User: What chemical problem does a binder face on this Bacteroidota target, a polymorphic outer membrane protein repeat-containing protein?

The target, possibly one domain of it: MNGTLKLFLKRIINHVNHFRFRNKVTTQGSVDFGYTSRILLCNGSKKQDIILKHRSRMYASLVSKFGGKIIFEENVKIGYGSVIACTTSITIGKGTAIAHNVTIIDNNNHPTHPEDRKLMYNSPWDSPLRNWNYSKSAPISIGENVWVGTGSRIHKGVTIGDNSIIAANAMVTKNVPANSIVAGNPAKVVKENIQNEPRLIMDNE

The starting 74-residue minibinder: MSMTFEEFIDTPAFRELLENTLEDYKNEDDNSPAARKARREEFRRKAEEYAAKGDPKSQAFMIFADAIDDGDDD

Predicted structure:
């Protein structure tokens, strides 16, 4: 498919998905949806609970439950195969790029107590016992100009500081300071003060 | 039988319309601004024809028209 044909198809998909999601998300300015975009509102969530701001590119699955707030500041992108599932609050700062197959969930999904889990598992699939409100949750805040690598996971309650990098396949269970690179499972800081790295792209103005 | 655009976009008929539109677009060599304007106007003309019939293809052709790059979009 040549470049012009690809752009034509991309624009068609974007318009169709703007129609499909018109009652599921609040957009501000220009927002791109792709072929893989999905949006689900569950358990009383409303379109006002998901806000995508200007120049954002959303190719992932967004799920809001129980009024959980998902906010993309301006120029946020999130790649295909990624999932954001929210019961309280997940905010992603301006210019942050989230790669493919990333998981960002602000709750534990299932009860930790064994007896509560037995009751949930043995209930009908549509039972209130299977609602995520019987698990612990805590908000996630991702700062500005963050790069979240492919296959990583961000746990409930995590704050990621501005300009930081989450390496591919990292399991982030604790706050990440600004200007840092974290890697591994569990993720640990492997580099600090990356704003002091030598630049490779020079301003010609 | 009349259907809404919501029903239409999930049908094989919409998929076929899209595939045919993409094939026609692929086969055109001229991508000048004048050619893009003419394609946009043709899609809008088709949308008006289907709108007069109450046919959900009207909204499909409006989307195709809006997808033509005119160089001025944000």
């Amino acid at each position: 498919m040549n470049g012009t044909l690809k752009l034509f198809l991309k624009r068609i998909i974007n318009h169709v998905n703007h129609f499909r999601f018109r009652n599921k998300v609040t957009t501000q300015g220009s927002v791109d949806f792709g072929y893989t975009s999905r949006i689900l509102l569950c358990n009383g969530s409303k379109k006002q609970d998901i806000i995508l701001k200007h120049r954002s590119r959303m190719y992932a699955s967004l799920v809001s439950k129980f009024g959980g707030k998902i906010i993309f500041e301006e120029n946020v992108k999130i790649g295909y195969g990624s999932v954001i599932a929210c019961t309280t609050s997940i905010t992603i700062g301006k210019g942050t790029a989230i790669a493919h197959n990333v998981t960002i969930i602000d709750n534990n999904n299932h009860p930790t107590h064994p007896e509560d889990r037995k009751l949930m598992y043995n209930s009908p699939w549509d039972s209130p016992l299977r609602n995520w409100n019987y698990s612990k949750s805590a908000p996630i805040s991702i700062g500005e100009n963050v790069w979240v690598g492919t296959g990583s996971r961000i746990h409930k309650g995590v704050t990621i500081g501005d300009n930081s990098i989450i390496a591919a396949n990292a399991m982030v269970t604790k706050n990440v300071p600004a200007n840092s690179i974290v890697a591994g499972n569990p993720a640990k800081v492997v580099k600090e003060n990356i704003q002091n790295e030598p630049r490779l792209i020079m301003d010609n103005e | 039988m009349s259907m809404t655009f919501e029903e239409f976009i999930d049908t094989p008929a919409f998929r076929e319309l899209l595939e045919n539109t993409l094939e026609d677009y692929k086969n055109e060599d001229d991508n000048s601004p004048a050619a893009r304007k003419a394609r946009r106007e043709e899609f809008r003309r088709k949308a008006e024809e289907y709108a007069a019939k109450g046919d959900p293809k009207s909204q499909a052709f409006m989307i195709f028209a809006d997808a033509i790059d005119d160089g001025d979009d944000d």

Reply: It has to cover a helix that mixes greasy side chains with positive charges. The target presents Leu5, Phe8, Leu9, Ile12, Val16 and Phe19 alongside Arg11, Arg20 and, in the adjoining loop, Arg22. The starting binder, our current lead, meets these with nonpolar packing and three salt bridges. All structures here, and all verdicts on whether binding rises, falls or holds, are computed rather than measured.

User: With alanine in place of the binder's Phe43 and serine in place of Asp66, does the mutant hold on as well as before?

Reply: No, it is predicted to hold on far less well. Binder Phe43 lies against target Phe8, and binder Asp66 against target His15. Shortening both plausibly leaves gaps, though the mutant has no reliable bound structure to confirm that.

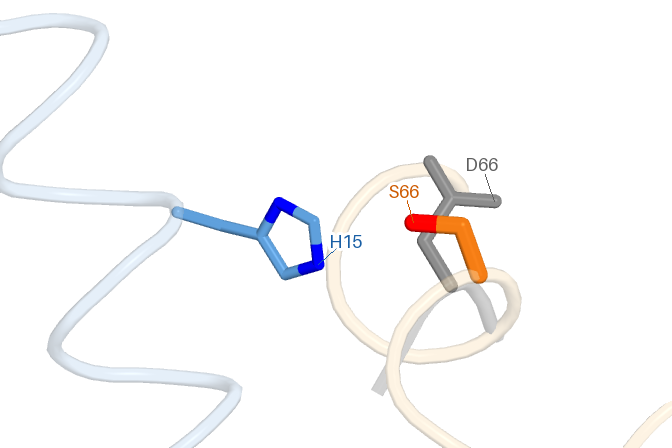
Serine in place of Asp66, overlaid on the earlier pose near target His15, with the old side chain gray, the new one orange and target residues blue. Each close-up shows one of several predicted models, with close polar atoms joined by dashes; a bond that most other predictions lack is treated as absent in the text.

User: Which direction does binding move with isoleucine in place of Tyr25 and leucine in place of Ala67?

Reply: Sharply downward, in the prediction. Binder Tyr25 covers target Thr4, Leu5 and Phe8, while binder Ala67 nestles among target Phe8, Arg11 and Ile12. The mutant cannot be placed with confidence. Isoleucine may cover too little, and leucine may need too much room.

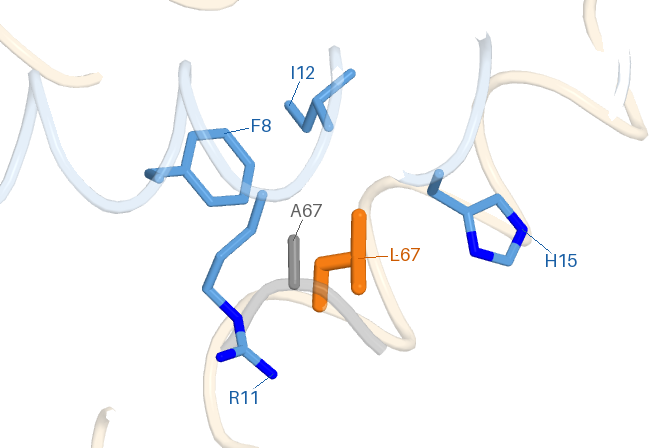
Leucine in place of Ala67, with target Phe8, Arg11, Ile12 and His15.

User: Is the mutant with leucine in place of Phe5 and methionine in place of Phe43 stronger or weaker than the current lead?

Reply: Much weaker, as modelled. Two pairings of aromatic rings are removed: binder Phe5 with target Phe19, and binder Phe43 with target Phe8. No dependable complex emerges, suggesting that greasiness alone cannot replace a ring in at least one of these positions.

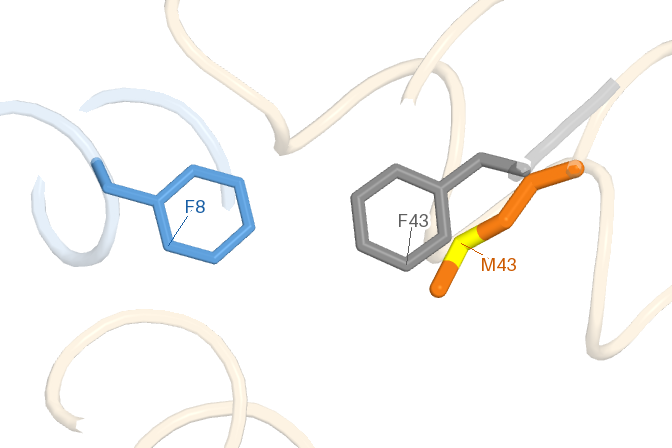
Methionine in place of Phe43, overlaid on the earlier pose beside target Phe8.

User: What's the likely effect of glycine in place of Glu6 and tryptophan in place of Tyr25?

Reply: Likely a large loss in binding, with the computed placement uncertain. Glycine removes the binder side chain that touches target Phe19 and pairs with target Arg22, and it may loosen the first helix. Tryptophan could also be too broad for the tyrosine's space.

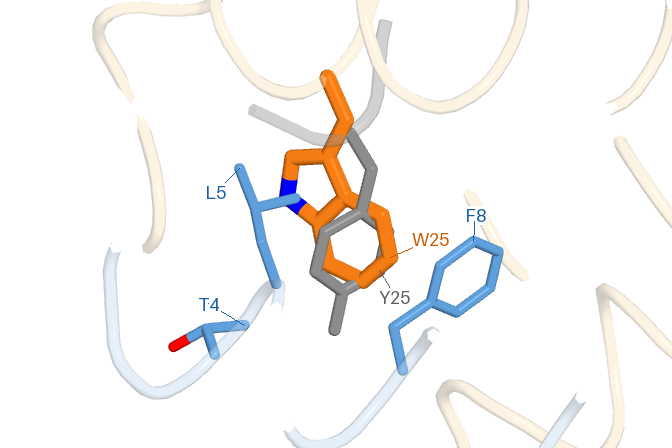
Tryptophan in place of Tyr25, with target Thr4, Leu5 and Phe8.

User: Take phenylalanine in place of Tyr25 and tyrosine in place of Lys46: better, worse or a tie?

Reply: Far worse, by prediction. Binder position 25 loses only a hydroxyl, and binder Lys46 has no lasting contact with the target, yet no convincing bound arrangement remains. The contacts do not explain so large a drop.

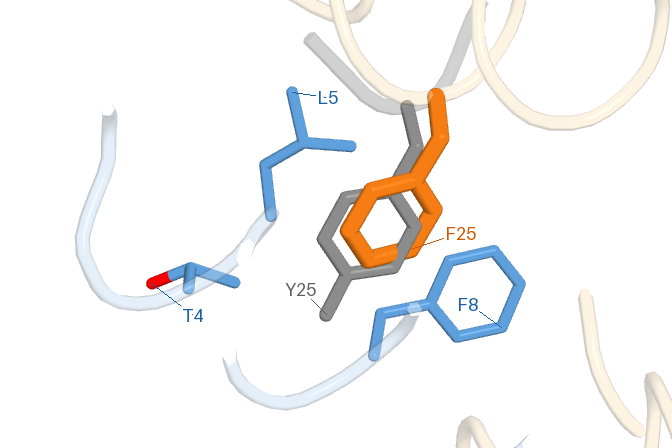
Phenylalanine in place of Tyr25, with target Thr4, Leu5 and Phe8.

User: With glutamine in place of Tyr25, histidine in place of Phe43 and proline in place of Asp69, does the binder keep its grip?

Reply: No, its predicted grip is weaker, and it sits differently. Binder Gln25 makes no consistent contact, and His43 hydrogen-bonds to target Arg38. Binder Pro69 meets target Cys42 and Asn43, whereas the aspartate pairs with target Arg11. Replacing two residues that surround target Phe8 may be what dislodges the binder.

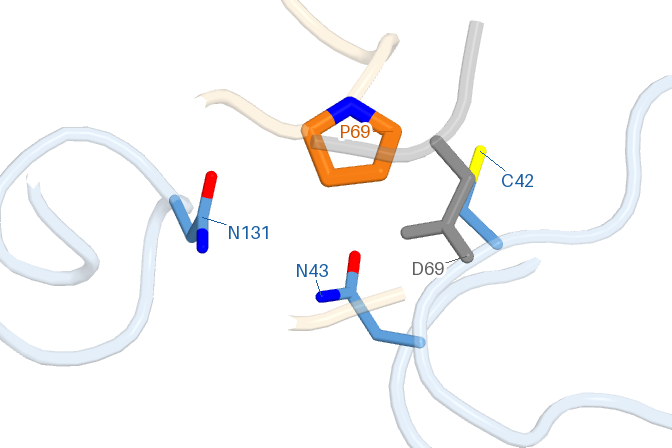
Proline in place of Asp69, with the old binder overlaid on the new pose near target Cys42, Asn43 and Asn131.

User: Which way does binding go with phenylalanine in place of Tyr25 and threonine in place of Asn31?

Reply: Downward, as computed. Binder Phe25 still rests on target Thr4, Leu5 and Phe8, while binder Thr31 loses the asparagine's glancing contact with target Thr4. Both mutants carrying Phe25 fall behind, hinting that the hydroxyl matters, but neither tests it alone.

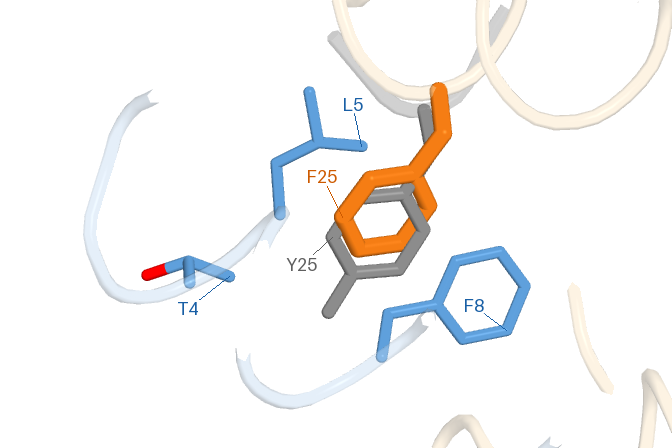
Phenylalanine in place of Tyr25, beside target Thr4, Leu5 and Phe8.

User: Is the binder stronger or weaker with glutamine in place of both Glu6 and Ile9, and glutamate in place of Asp73?

Reply: Much weaker, according to the prediction, which leaves its position unresolved. Neutral glutamine cannot keep binder Glu6's salt bridge to target Arg22, and it is a polar substitute for Ile9, which leans on target Arg20. Binder Asp73 has no regular target partner, so the glutamines are the likelier causes.

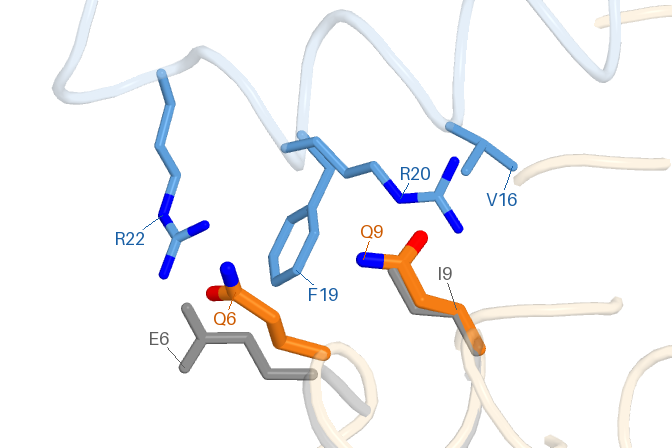
Glutamine in place of Ile9 and Glu6, overlaid on the earlier pose with target Val16, Phe19, Arg20 and Arg22.

User: What should I expect from isoleucine in place of Phe14, glutamine in place of Tyr25 and serine in place of Ala67?

Reply: A large predicted loss, without a trustworthy complex. Binder Phe14 only grazes target Val16, but binder Tyr25 and Ala67 both border target Phe8. Glutamine and serine may be costly to bury there, since their polar groups must give up water.

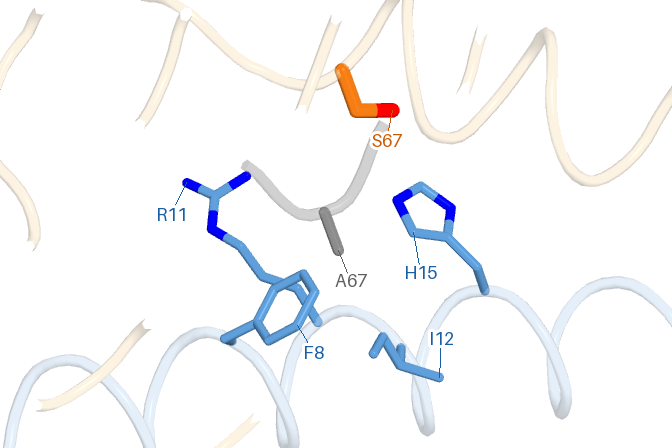
Serine in place of Ala67, overlaid on the earlier pose with target Phe8, Arg11, Ile12 and His15.

User: Better, worse or a tie for isoleucine in place of Glu6 and arginine in place of Ile9?

Reply: Far worse, as modelled, so the starting design is still the current lead. The acid that pairs with target Arg22 disappears, and a positive charge arrives near target Arg20. Repulsion is a reasonable inference, though the new contacts cannot be determined.

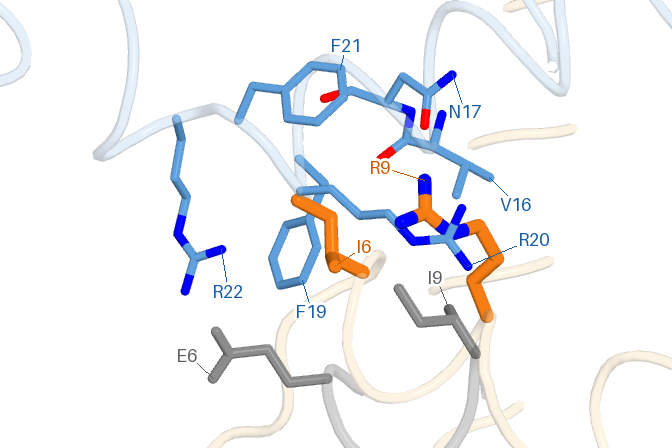
Arginine in place of Ile9 and isoleucine in place of Glu6, overlaid on the earlier pose near target Val16, Phe19, Arg20 and Arg22.

User: With glutamate in place of Pro12, tyrosine in place of Asn31 and proline in place of Asp69, does the mutant hold on as well?

Reply: Yes, and it is predicted to hold even better, so all three mutations enter the current lead. Binder Tyr31 rests against target Thr4, which the asparagine only brushes. Binder Pro69 trades the salt bridge to target Arg11 for nonpolar contact with target Leu7 and Phe8, while binder Asp66 gains a backbone hydrogen bond to that arginine. Binder position 12 stays off the interface.

The added packing may outweigh the lost charge pair, but no single mutation can take the credit. The same proline appears in the earlier displaced mutant, so its context seems to matter.

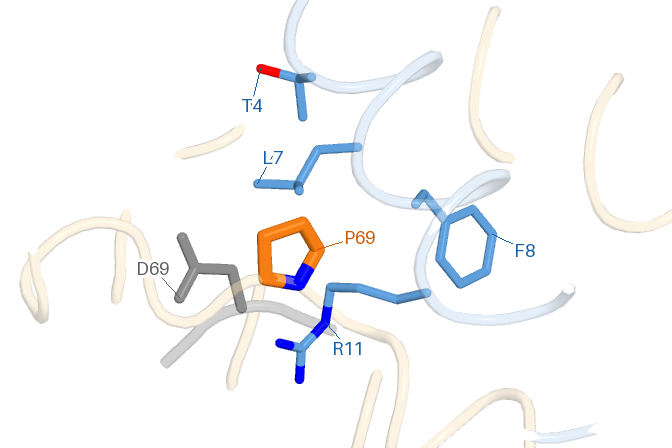
Proline in place of Asp69, with target Thr4, Leu7, Phe8 and Arg11.

User: Where does binding move with methionine in place of Ala67 and tyrosine in place of Pro69?

Reply: Steeply downward, in the prediction. In the current lead, Ala67 fits against target Phe8, Arg11 and Ile12, close enough for a backbone hydrogen bond to the arginine. The mutant finds no clear seat. Methionine may push the helices apart, while tyrosine gives up the proline's rigidity beside target Leu7 and Phe8.

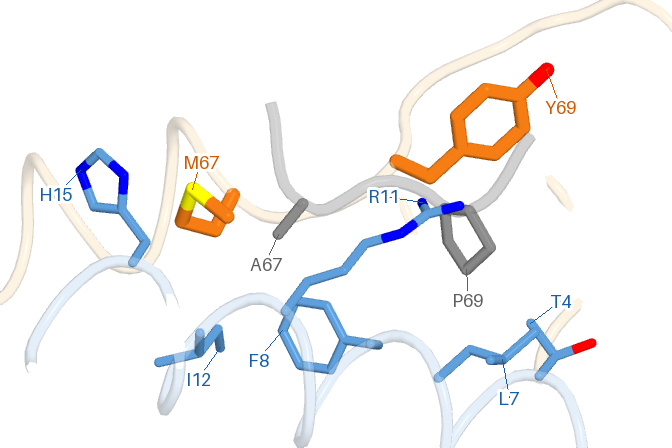
Methionine in place of Ala67 and tyrosine in place of Pro69, near target Leu7, Phe8, Arg11 and Ile12.

User: Is a mutant with arginine in place of Glu6 and valine in place of Ala67 stronger or weaker?

Reply: Much weaker, as computed, and its bound geometry is uncertain. Binder Arg6 puts a like charge where glutamate attracts target Arg22. Valine branches close to the backbone, which suits helices poorly and could crowd target Phe8 and Ile12. Either mutation might account for the loss.

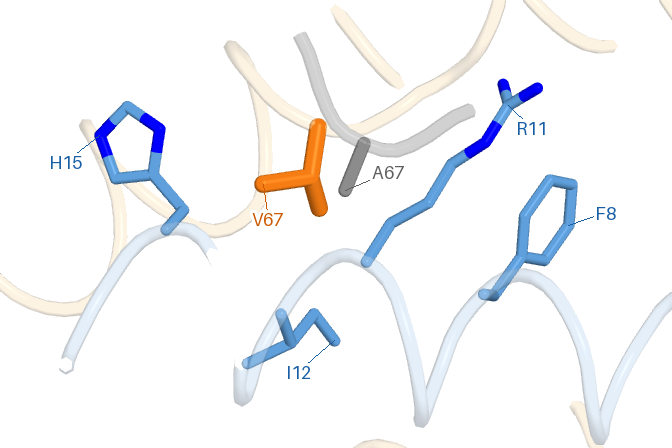
Valine in place of Ala67, with target Phe8, Arg11, Ile12 and His15.

User: What's the likely effect of leucine in place of Ile9 and phenylalanine in place of Ala67?

Reply: A large loss is expected, and no credible complex appears. Binder Ile9 touches target Phe19 and Arg20 in the current lead, and leucine preserves its size and greasiness. A whole ring in the alanine's niche against target Phe8, Arg11 and Ile12 seems the likelier problem.

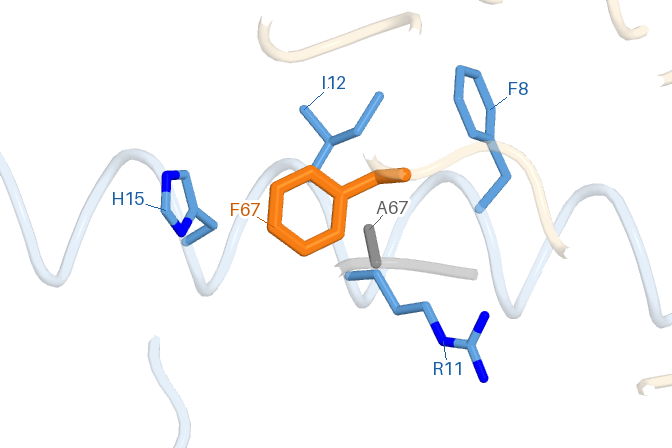
Phenylalanine in place of Ala67, with target Phe8, Arg11, Ile12 and His15.

User: How would you tag leucine in place of Ile9 with aspartate in place of Glu19: better, worse or tie?

Reply: Better, by prediction, and both mutations join the current lead. Binder Leu9 keeps target Phe19 and Arg20 and also reaches target Val16, although binder Pro69 loses touch with target Phe8. Binder position 19 has no persistent contact before or after. Leucine's different branching may fit this patch better, though its effect is not isolated. The result also points to Phe67 as the previous mutant's trouble.

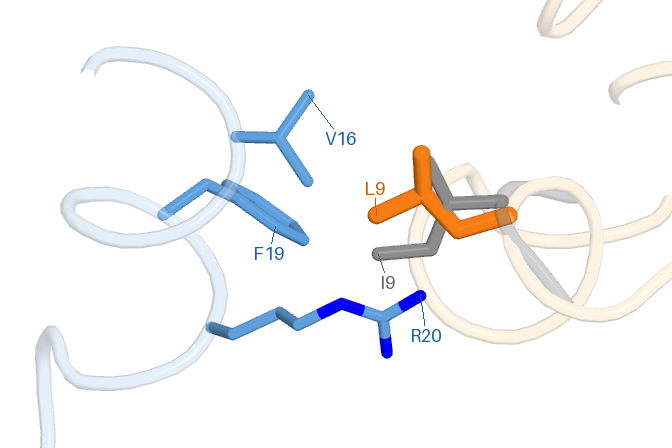
Leucine in place of Ile9, with target Val16, Phe19 and Arg20.

User: With alanine in place of Glu28 and glutamate in place of Lys37, does the binder hold on as well as before?

Reply: Yes, and even better in the prediction, making this mutant the current lead. Neither binder position, 28 in a loop or 37 in the third helix, steadily touches the target before or after, so the contacts do not explain the gain.

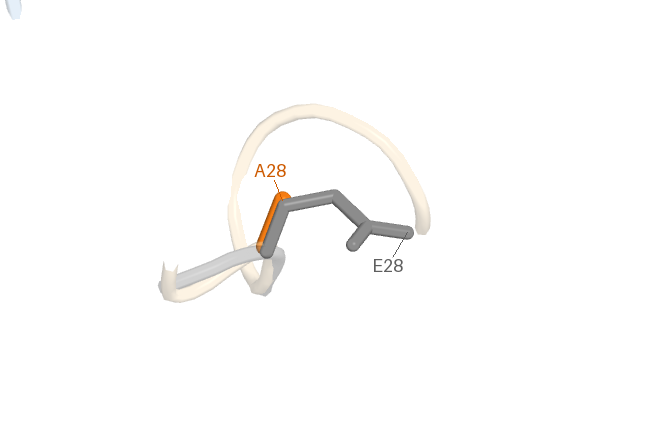
Alanine in place of Glu28, with no target residue near enough to draw.

User: Which design comes out best overall?

Reply: That latest mutant, which is predicted to bind far better than the start. It carries Leu9, Glu12, Asp19, Ala28, Tyr31, Glu37 and Pro69.

Its sequence: MSMTFEEFLDTEAFRELLDNTLEDYKNADDYSPAAREARREEFRRKAEEYAAKGDPKSQAFMIFADAIPDGDDD

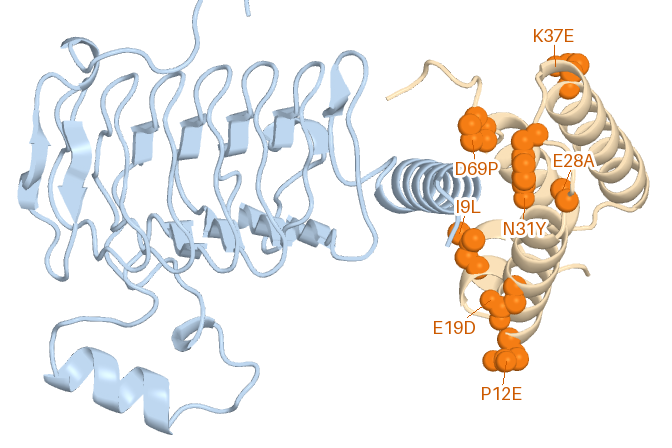
The whole final complex, with the target pale blue, the binder pale orange and side chains that differ from the start as orange spheres.

User: So what does this target want from a binder?

Reply: The predictions favor a close nonpolar fit along its helix. Binder Thr21, Leu22, Tyr25, Phe43, Ala67, Ile68 and, once again in this design, Pro69 surround target Phe8. Binder Leu18, Ile63 and Phe64 cover target Ile12. Farther along, binder Phe5 and Leu9 meet target Phe19, with the leucine also reaching target Val16.

At the edges, they favor polar partners. Binder Glu6 and Asp10 pair with target Arg22 and Arg20, respectively, and binder Asp66 and Ala67 make backbone hydrogen bonds to target Arg11. Tyrosines supply both packing and hydrogen bonds, with binder Tyr25 bonding to target Thr4 and binder Tyr31 to target Asn2.

They argue against anything larger than alanine at binder position 67, against replacing Phe5, Tyr25 or Phe43, against losing the acid at 6, and against polar or positive side chains at 9. Because every mutant combines mutations, these preferences are inferences, best supported where losses recur across different substitutions, as at binder positions 6, 25, 43 and 67.